Client: The target is an HTH araC/xylS-type domain-containing protein from Hydrocarboniphaga effusa.

Target sequence: MNRLDGDPGASVAASRRASGTSLRMLEARAFIEAHFTHPITPTRIARHVGLATPLLNREFQRAFGESPRQVLMNCRMRAAHDRLADGTPTTEVALQVGYHSDRTFAADYRKWLSAAQ

Starting antibody Fv, with VH and VL each numbered sequentially: VH: QVQLVQSGGEVKKPGASVKVSCKASGYDFKNGILSWVRQAPGQGLEWMGWILLNADLAKYAQKVQGRVSMTIDTHTSTANMELRSLRSDDTAVYYCAKRHYKRTGSGRYYTELVWGQGTTVTVSS VL: DVVMTQSPLSLPVTLGQPASISCRSSQSLLNNQGSNYLSWFQQRPGQSPRRLIYKASNRDSGVPDRFSGSGSGTDFTLKISRVEAEDVGVYYCMQPSEFGYTFGGGTKVEIK

Backbone model:
């Protein structure tokens, strides 16, 4: 079981930007950033902050402009990119960042790379 | 032992294309990133791009975007880089590089970044 | 593009003495997991490059322990604790961001 520490600078920036955003939405985002290598779902995230899943999705989108799934995928892709750049085999990287399918990993990585161009 | 063996040097005229090959021996070309790096005479290293071998997905340096293609033939364990519309400032030694993986007797992976021997491409009128 | 700046450009060294090479990036290389993604390469005269260090401080396989990397954020250092004749060559830092990889301009290490 991997424990992932969040980026302290990102947490501080999120708190400042979110003056008026509920503490639950900040906590939901922090949970994703700390646990993205595990098989978390919007339902698991919603349970962490004591909300129904549809409400989490709506309020999270309102607060951050991204869905919980989008934030999760971005966290995973950043970590994956860094490990691929070091030369870690793709099959290991996909597993390390929480994917069960190399095909799904490659598809999401392609999307992430396209957004960075 | 893992080796990356590159195709031989080439002399080209401006406007032509060149294809540099990089053949692996001693392992499967299914996993990870293979990078292409060039070095003009007397100059530093310049990244050209990489290909993600299992997805046939490539990322190219902006300077050569639109002129370069990187591909893989898994049957022959050969990566290819094609550079089109050649200019005199494309004269360089072109290298491929890939990290290889080895399982030791203790079951550990260790990895080392392996480089090809380099391919000299000369573009002159 | 992330710009990588090395200093010095040329580094004359005495055998057996330490040497130090600096690299500065235009953007932080510290990722969201607390790791710095910076590599160091060595190129001996007439040879292909060789990676020495990845993730700022990790020696690649087969690299002697006289080479060490340090630094964080935008400022990084490669040290050779006791320079040997085989350490002559050009040293490059490199960052591997999703926008594209970029190398520093190089530091030429020569024996005095």
């Amino acid at each position: 079981m991997n424990r992932l520490d969040g980026d302290p600078g990102a947490s501080v920036a999120a708190s400042r930007r979110a003056s008026g955003t509920s503490l639950r939405m900040l906590e939901a985002r922090a949970f994703i950033e700390a646990h993205f290598t595990h098989p978390i779902t919007p339902t698991r995230i919603a349970r962490h902050v004591g909300l129904a899943t549809p409400l989490l999705n709506r309020e999270f989108q309102r607060a951050f402009g991204e869905s919980p799934r989008q934030v999760l995928m971005n966290c995973r892709m950043r970590a994956a990119h860094d490990r691929l750049a070091d030369g870690t085999p793709t099959t290991e990287v996909a597993l390390q960042v929480g994917y069960h399918s190399d095909r799904t990993f490659a598809a999401d990585y392609r999307k992430w790379l396209s957004a960075a161009q | 032992q893992v080796q990356l063996v590159q195709s031989g040097g080439e002399v080209k005229k401006p406007g032509a294309s060149v294809k540099v090959s990089c053949k692996a021996s001693g392992y499967d070309f299914k996993n990870g990133i293979l990078s292409w790096v060039r070095q003009a005479p007397g100059q530093g290293l310049e990244w050209m791009g990489w290909i993600l071998l299992n997805a046939d997905l490539a990322k190219y340096a902006q300077k050569v975007q639109g002129r370069v293609s990187m591909t893989i033939d898994t049957h022959t364990s050969t990566a290819n880089m094609e550079l089109r519309s050649l200019r005199s400032d494309d004269t360089a030694v072109y290298y491929c590089a890939k990290r290889h993986y080895k399982r030791t007797g203790s079951g550990r992976y260790y990895t080392e970044l392996v480089w090809g021997q380099g391919t000299t491409v000369t573009v002159s009128s | 593009d992330v710009v990588m700046t090395q200093s010095p450009l040329s580094l004359p060294v005495t055998l057996g003495q330490p040497a130090s090479i600096s690299c500065r990036s235009s953007q932080s290389l510290l990722n969201n997991q607390g790791s710095n993604y910076l590599s160091w390469f060595q190129q001996r005269p007439g040879q292909s490059p060789r990676r020495l260090i990845y993730k700022a401080s990790n020696r690649d396989s087969g690299v002697p322990d006289r080479f060490s990397g340090s630094g964080s954020g935008t400022d990084f250092t490669l040290k050779i604790s006791r320079v040997e004749a085989e350490d002559v060559g050009v040293y490059y830092c490199m960052q591997p961001s999703e926008f594209g990889y970029t190398f520093g301009g190089g530091t030429k290490v020569e024996i005095k």

Consultant: All the structures and binding effects here are computed predictions, and none is measured.

Client: What happens with VL Y54W and VL F99W?

Consultant: Predicted binding is much weaker. Originally, framework residue VL Y54 rests against target D86, and F99 in CDR-L3 against target A116. With both tryptophans the antibody has no reliable placement. Added bulk may be responsible, but neither mutation can be singled out.

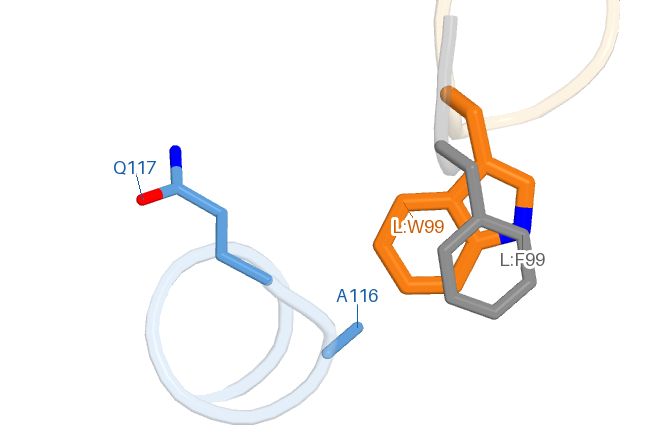
VL F99W near target A116 and Q117, with the old side chain gray, the new one orange and target residues blue. These views use one predicted model apiece and draw its polar contacts as dashes; the text follows the consensus of the predictions, so the two can differ.

Client: And VH K59N alone?

Consultant: It is predicted to be strongly deleterious. This CDR-H2 lysine only grazes target Q117, yet with asparagine the binding orientation becomes uncertain. So slight a contact does not explain the loss.

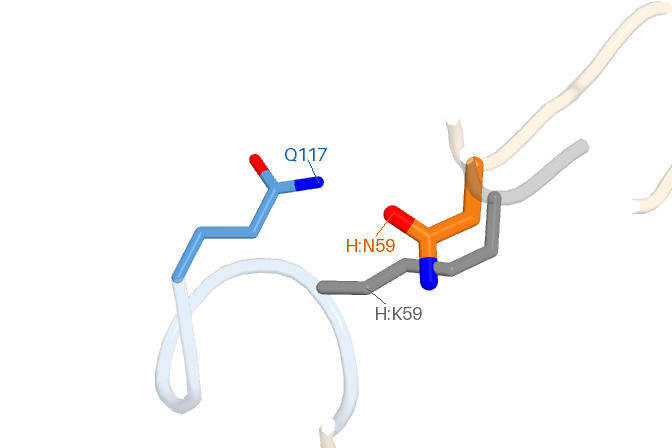
VH K59N near target Q117, with the variant laid onto the earlier pose.

Client: How about VH T111G with VL Y37R?

Consultant: Predicted binding is improved, and this becomes the working design. In CDR-L1, the tyrosine lies against target D82 and D86, whereas arginine forms a salt bridge with D82. Nearby, VL N31, N32 and Q33 gain contacts with target D82, C75 and A79, respectively. A positive charge plausibly suits this acidic patch. VH position 111 makes no lasting contact either way, though glycine could contribute indirectly.

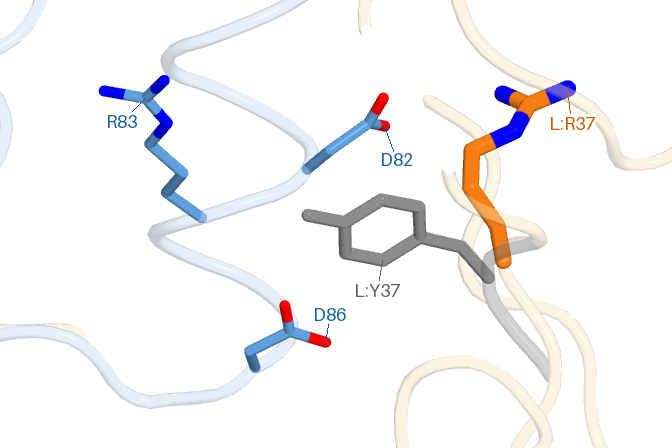
VL Y37R with target D82, R83 and D86.

Client: What if VH K59R is paired with VL R37K?

Consultant: Predicted binding is essentially unchanged, so the working design stays. VL K37 keeps the salt bridge to target D82, and VH R59 makes fuller contact with target Q117. Elsewhere, CDR-H3 gains polar contacts with target E92, while VL K55 loses its salt bridge to target D86. Both mutations conserve charge, and the gains and losses may cancel.

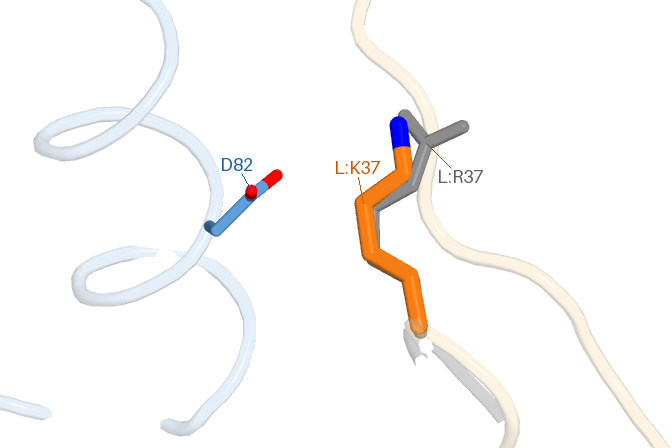
VL R37K beside target D82.

Client: What do VH A55W, L57Y and Y101I do together?

Consultant: The modelled interface deteriorates. In CDR-H2, W55 replaces a backbone hydrogen bond to target R110 with broad packing that includes target L84, F105 and Y109. VH Y57 keeps target L113 but loses the leucine's contacts with Y109 and R110, and VH I101 meets target G87 instead of P89. The antibody shifts, and VH N31 loses its bonds to the target backbone at T90 and T91, which may outweigh the added packing.

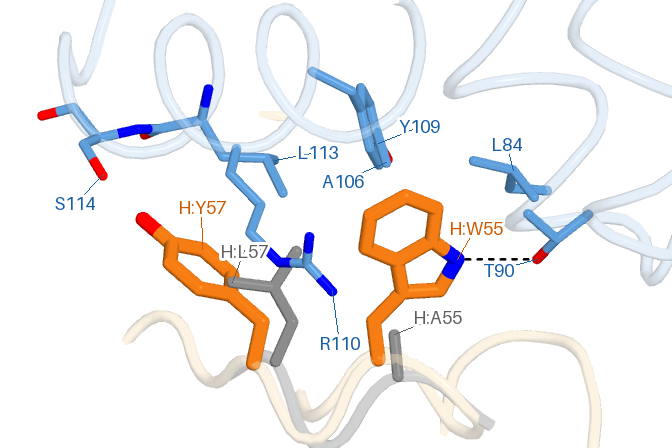
VH A55W and L57Y near target L84, T90, Y109, R110 and L113, with the old binder laid onto the new pose.

Client: How does VL N31K with VL S97D fare?

Consultant: Predicted affinity is far lower. In the working design, VL N31 hydrogen-bonds to target D82, while VL S97 only brushes target H81. Lysine might seem a natural partner for aspartate, but this variant has no dependable pose, so the cause is unresolved.

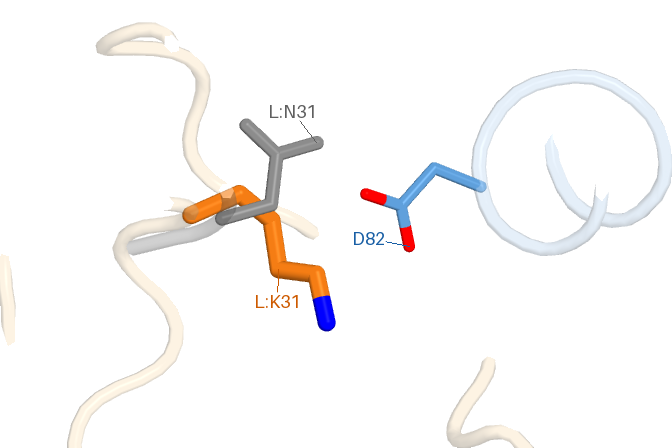
VL N31K beside target D82.

Client: And VH N31K with VL Q33W?

Consultant: Predicted binding is sharply reduced. VH N31 in CDR-H1 hydrogen-bonds to target T90 and T91, and VL Q33 to target R83 while resting on F36 and A79. The variant cannot be placed with confidence. Either larger side chain could disrupt a close polar fit.

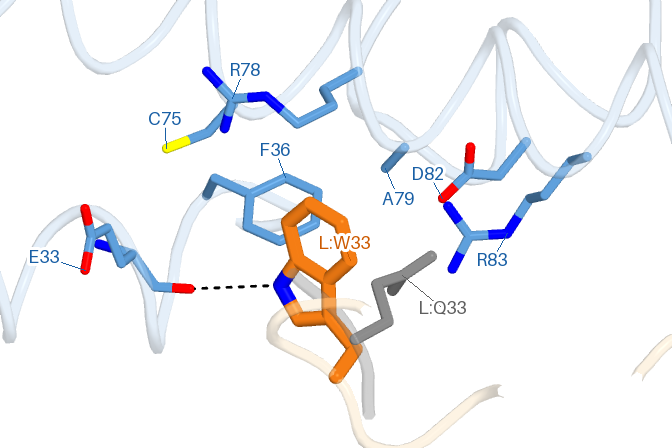
VL Q33W among target F36, A79, D82 and R83.

Client: What about VH N31D?

Consultant: Predicted affinity is higher, and the mutation joins the working design. Aspartate retains the packing on target P89 and T90 and the bonds to the T90 and T91 backbone. It is about the size of asparagine, and its carboxylate may accept backbone hydrogen bonds better. VH Y101 gains a bond to target T88 and VH L52 trades target L84 for T90, although VH G32 loses its bond to T90.

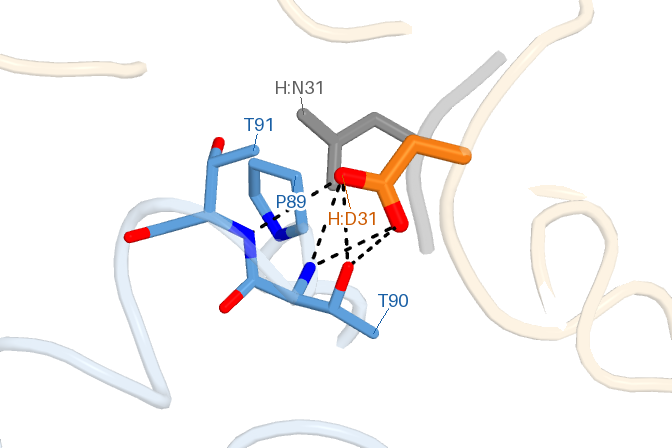
VH N31D with target P89, T90 and T91.

Client: On the other chain, what does VL N31Y do?

Consultant: The modelled interface deteriorates markedly. Tyrosine lies against target R78, giving up the asparagine's hydrogen bond and packing with target D82. VH contacts with target T88, T90 and T91 are lost too. This suggests that the position needs a compact polar partner for D82.

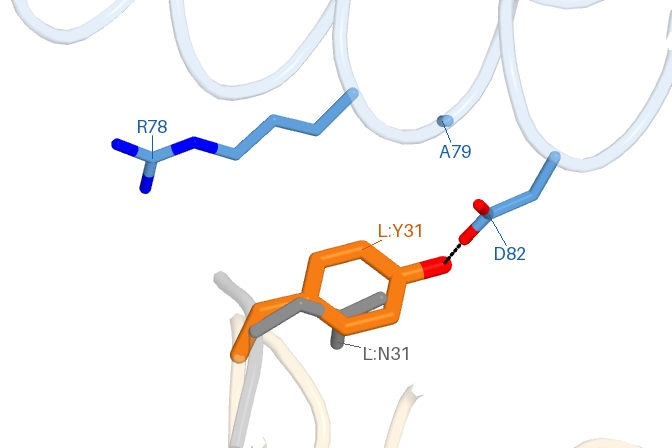
VL N31Y near target R78, A79 and D82, with the old binder laid onto the new pose.

Client: Suppose VH takes D31E, L57E and Y101W?

Consultant: That combination is predicted to be highly deleterious, and no clear binding mode emerges. Glutamate may be too long for the bonds VH D31 makes at target T90 and T91. VH L57E puts charge where leucine meets target Y109, R110 and L113, and tryptophan lacks the hydroxyl that VH Y101 offers near target T88. Any of these could matter.

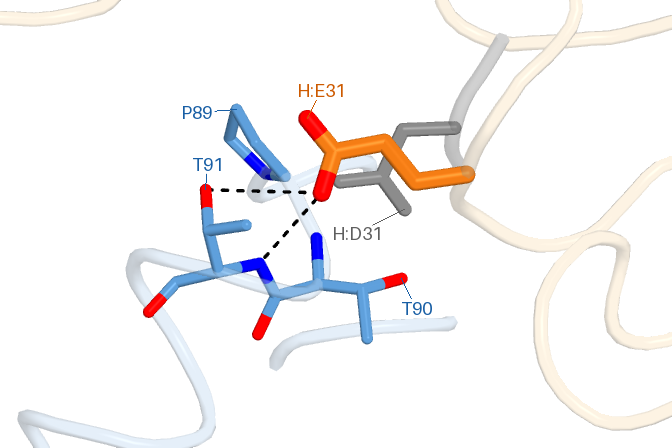
VH D31E with target P89, T90 and T91.

Client: What comes of VH Y101H plus VL P96I?

Consultant: Much weaker binding is predicted. Histidine stays against target G87 and P89, but bonds to the G87 backbone instead of T88. In CDR-L3, isoleucine keeps the contact with target A85, while the backbone bond to target H81 passes to VL S97. VH D31 and VL R51 lose bonds to target T91 and D86, respectively, suggesting a disturbance across both chains.

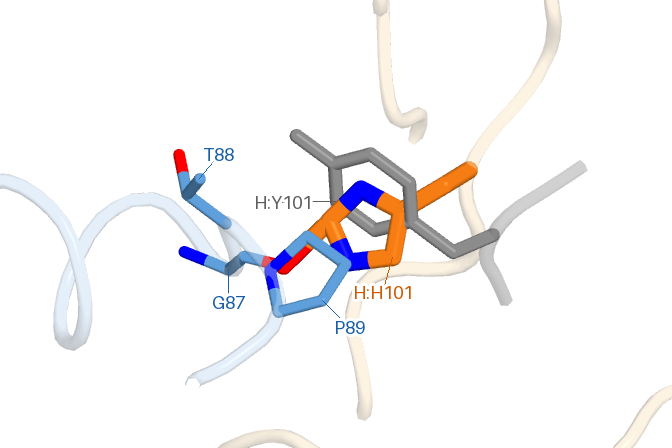
VH Y101H with target G87, T88 and P89.

Client: And VH I33F with VH D56G?

Consultant: Predicted binding is greatly reduced. Beforehand, VH I33 sits against target L84, and VH D56 hardly reaches target R110. Afterwards, the placement is too uncertain to interpret. Phenylalanine might crowd the site, or glycine might loosen CDR-H2.

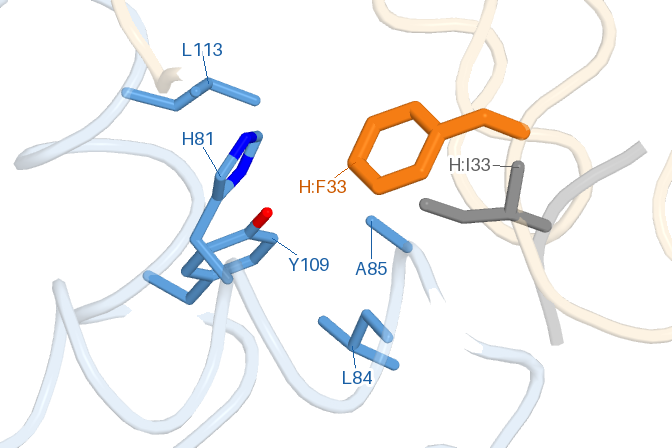
VH I33F near target H81, L84, A85, Y109 and L113.

Client: What does VL P96I do by itself?

Consultant: Predicted affinity is much lower. Proline touches target A85 and bonds through its backbone to target H81, whereas the isoleucine variant has no trustworthy pose. The rigid ring may hold CDR-L3 in shape. This mutation could account for the earlier loss alongside VH Y101H, leaving the histidine's own effect unknown.

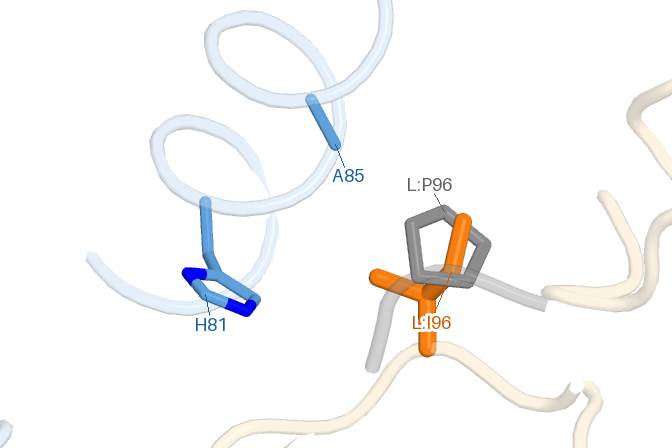
VL P96I beside target H81 and A85.

Client: How about VL N31K with VL Y101V?

Consultant: The modelled interface deteriorates substantially. Lysine only skims target D82, losing the asparagine's hydrogen bond, and valine loses the tyrosine's faint contacts with target H81 and A85. VH contacts with target G87, T88 and T90 also disappear. This fits a preference for VL N31, although the valine may share the blame.

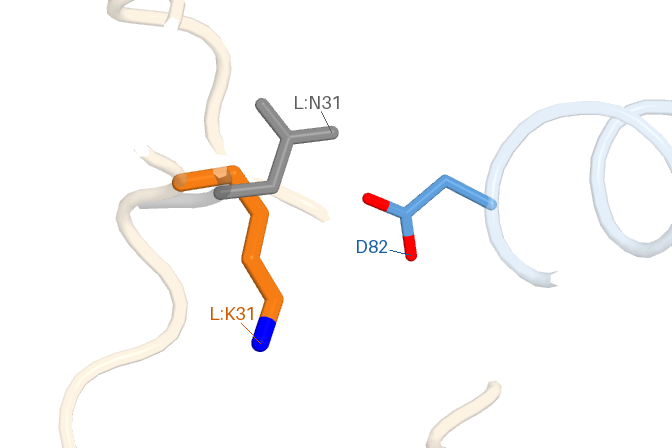
VL N31K near target D82.

Client: What about VH H100S, VH Y109N and VL Q33E?

Consultant: Predicted binding is stronger, and all three enter the working design. VL E33 stays against target F36 and A79 and turns the hydrogen bond to target R83 into a salt bridge. VH position 100 has no steady contact before or after. VH N109 gives up the tyrosine's packing on target P89 and E92, but neighboring VH Y110 gains a bond to E92. VH Y101 loses target G87 and T88. The new charge pair is a plausible contributor, though no variant isolates it.

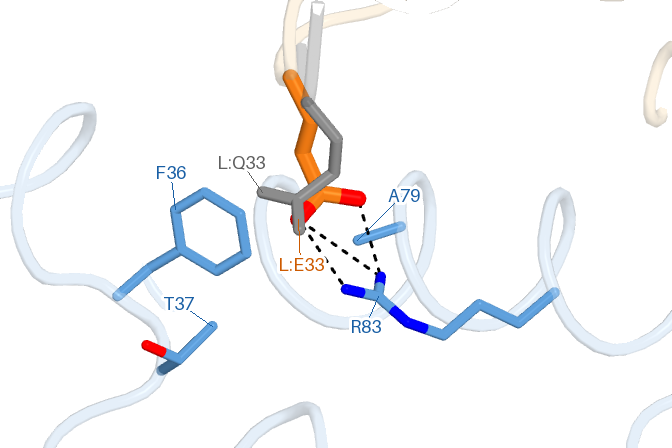
VL Q33E with target F36, T37, A79 and R83.

Client: Which design is best overall?

Consultant: The one carrying VH N31D, H100S, Y109N and T111G with VL Q33E and Y37R. Its predicted binding is far stronger than at the start, and its interface is modelled with confidence.

Its sequence is: VH: QVQLVQSGGEVKKPGASVKVSCKASGYDFKDGILSWVRQAPGQGLEWMGWILLNADLAKYAQKVQGRVSMTIDTHTSTANMELRSLRSDDTAVYYCAKRSYKRTGSGRNYGELVWGQGTTVTVSS VL: DVVMTQSPLSLPVTLGQPASISCRSSQSLLNNEGSNRLSWFQQRPGQSPRRLIYKASNRDSGVPDRFSGSGSGTDFTLKISRVEAEDVGVYYCMQPSEFGYTFGGGTKVEIK

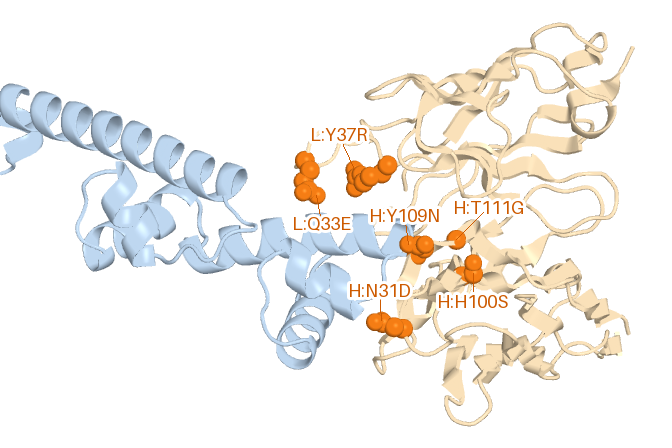
The whole final complex, with the target pale blue, the binder pale orange and side chains that differ from the start as orange spheres.

Client: So what does this target want from a binder?

Consultant: The predictions favor matched polar partners along the target helix from R78 to D86. Acidic VL E98 and E33 pair with target R78 and R83, and basic VL K55 with target D86. Compact VL N31 and a basic residue at VL 37 face target D82, although in the final model that arginine packs there without a salt bridge.

In VH, they favor a short hydrogen-bond acceptor, D31, at target T90 and T91, and tyrosines Y101 and Y110 against target P89. Hydrophobic VH I33, W50, L52 and L57 cover the patch formed by target L84, Y109 and L113.

The clearest mutations to avoid are VH K59N, VL N31Y and VL P96I, each predicted to be strongly deleterious alone. Variants that put larger aromatic rings at the interface also fare poorly, though mostly alongside other mutations. Overall, the predictions favor keeping the existing shape while matching charges and hydrogen bonds.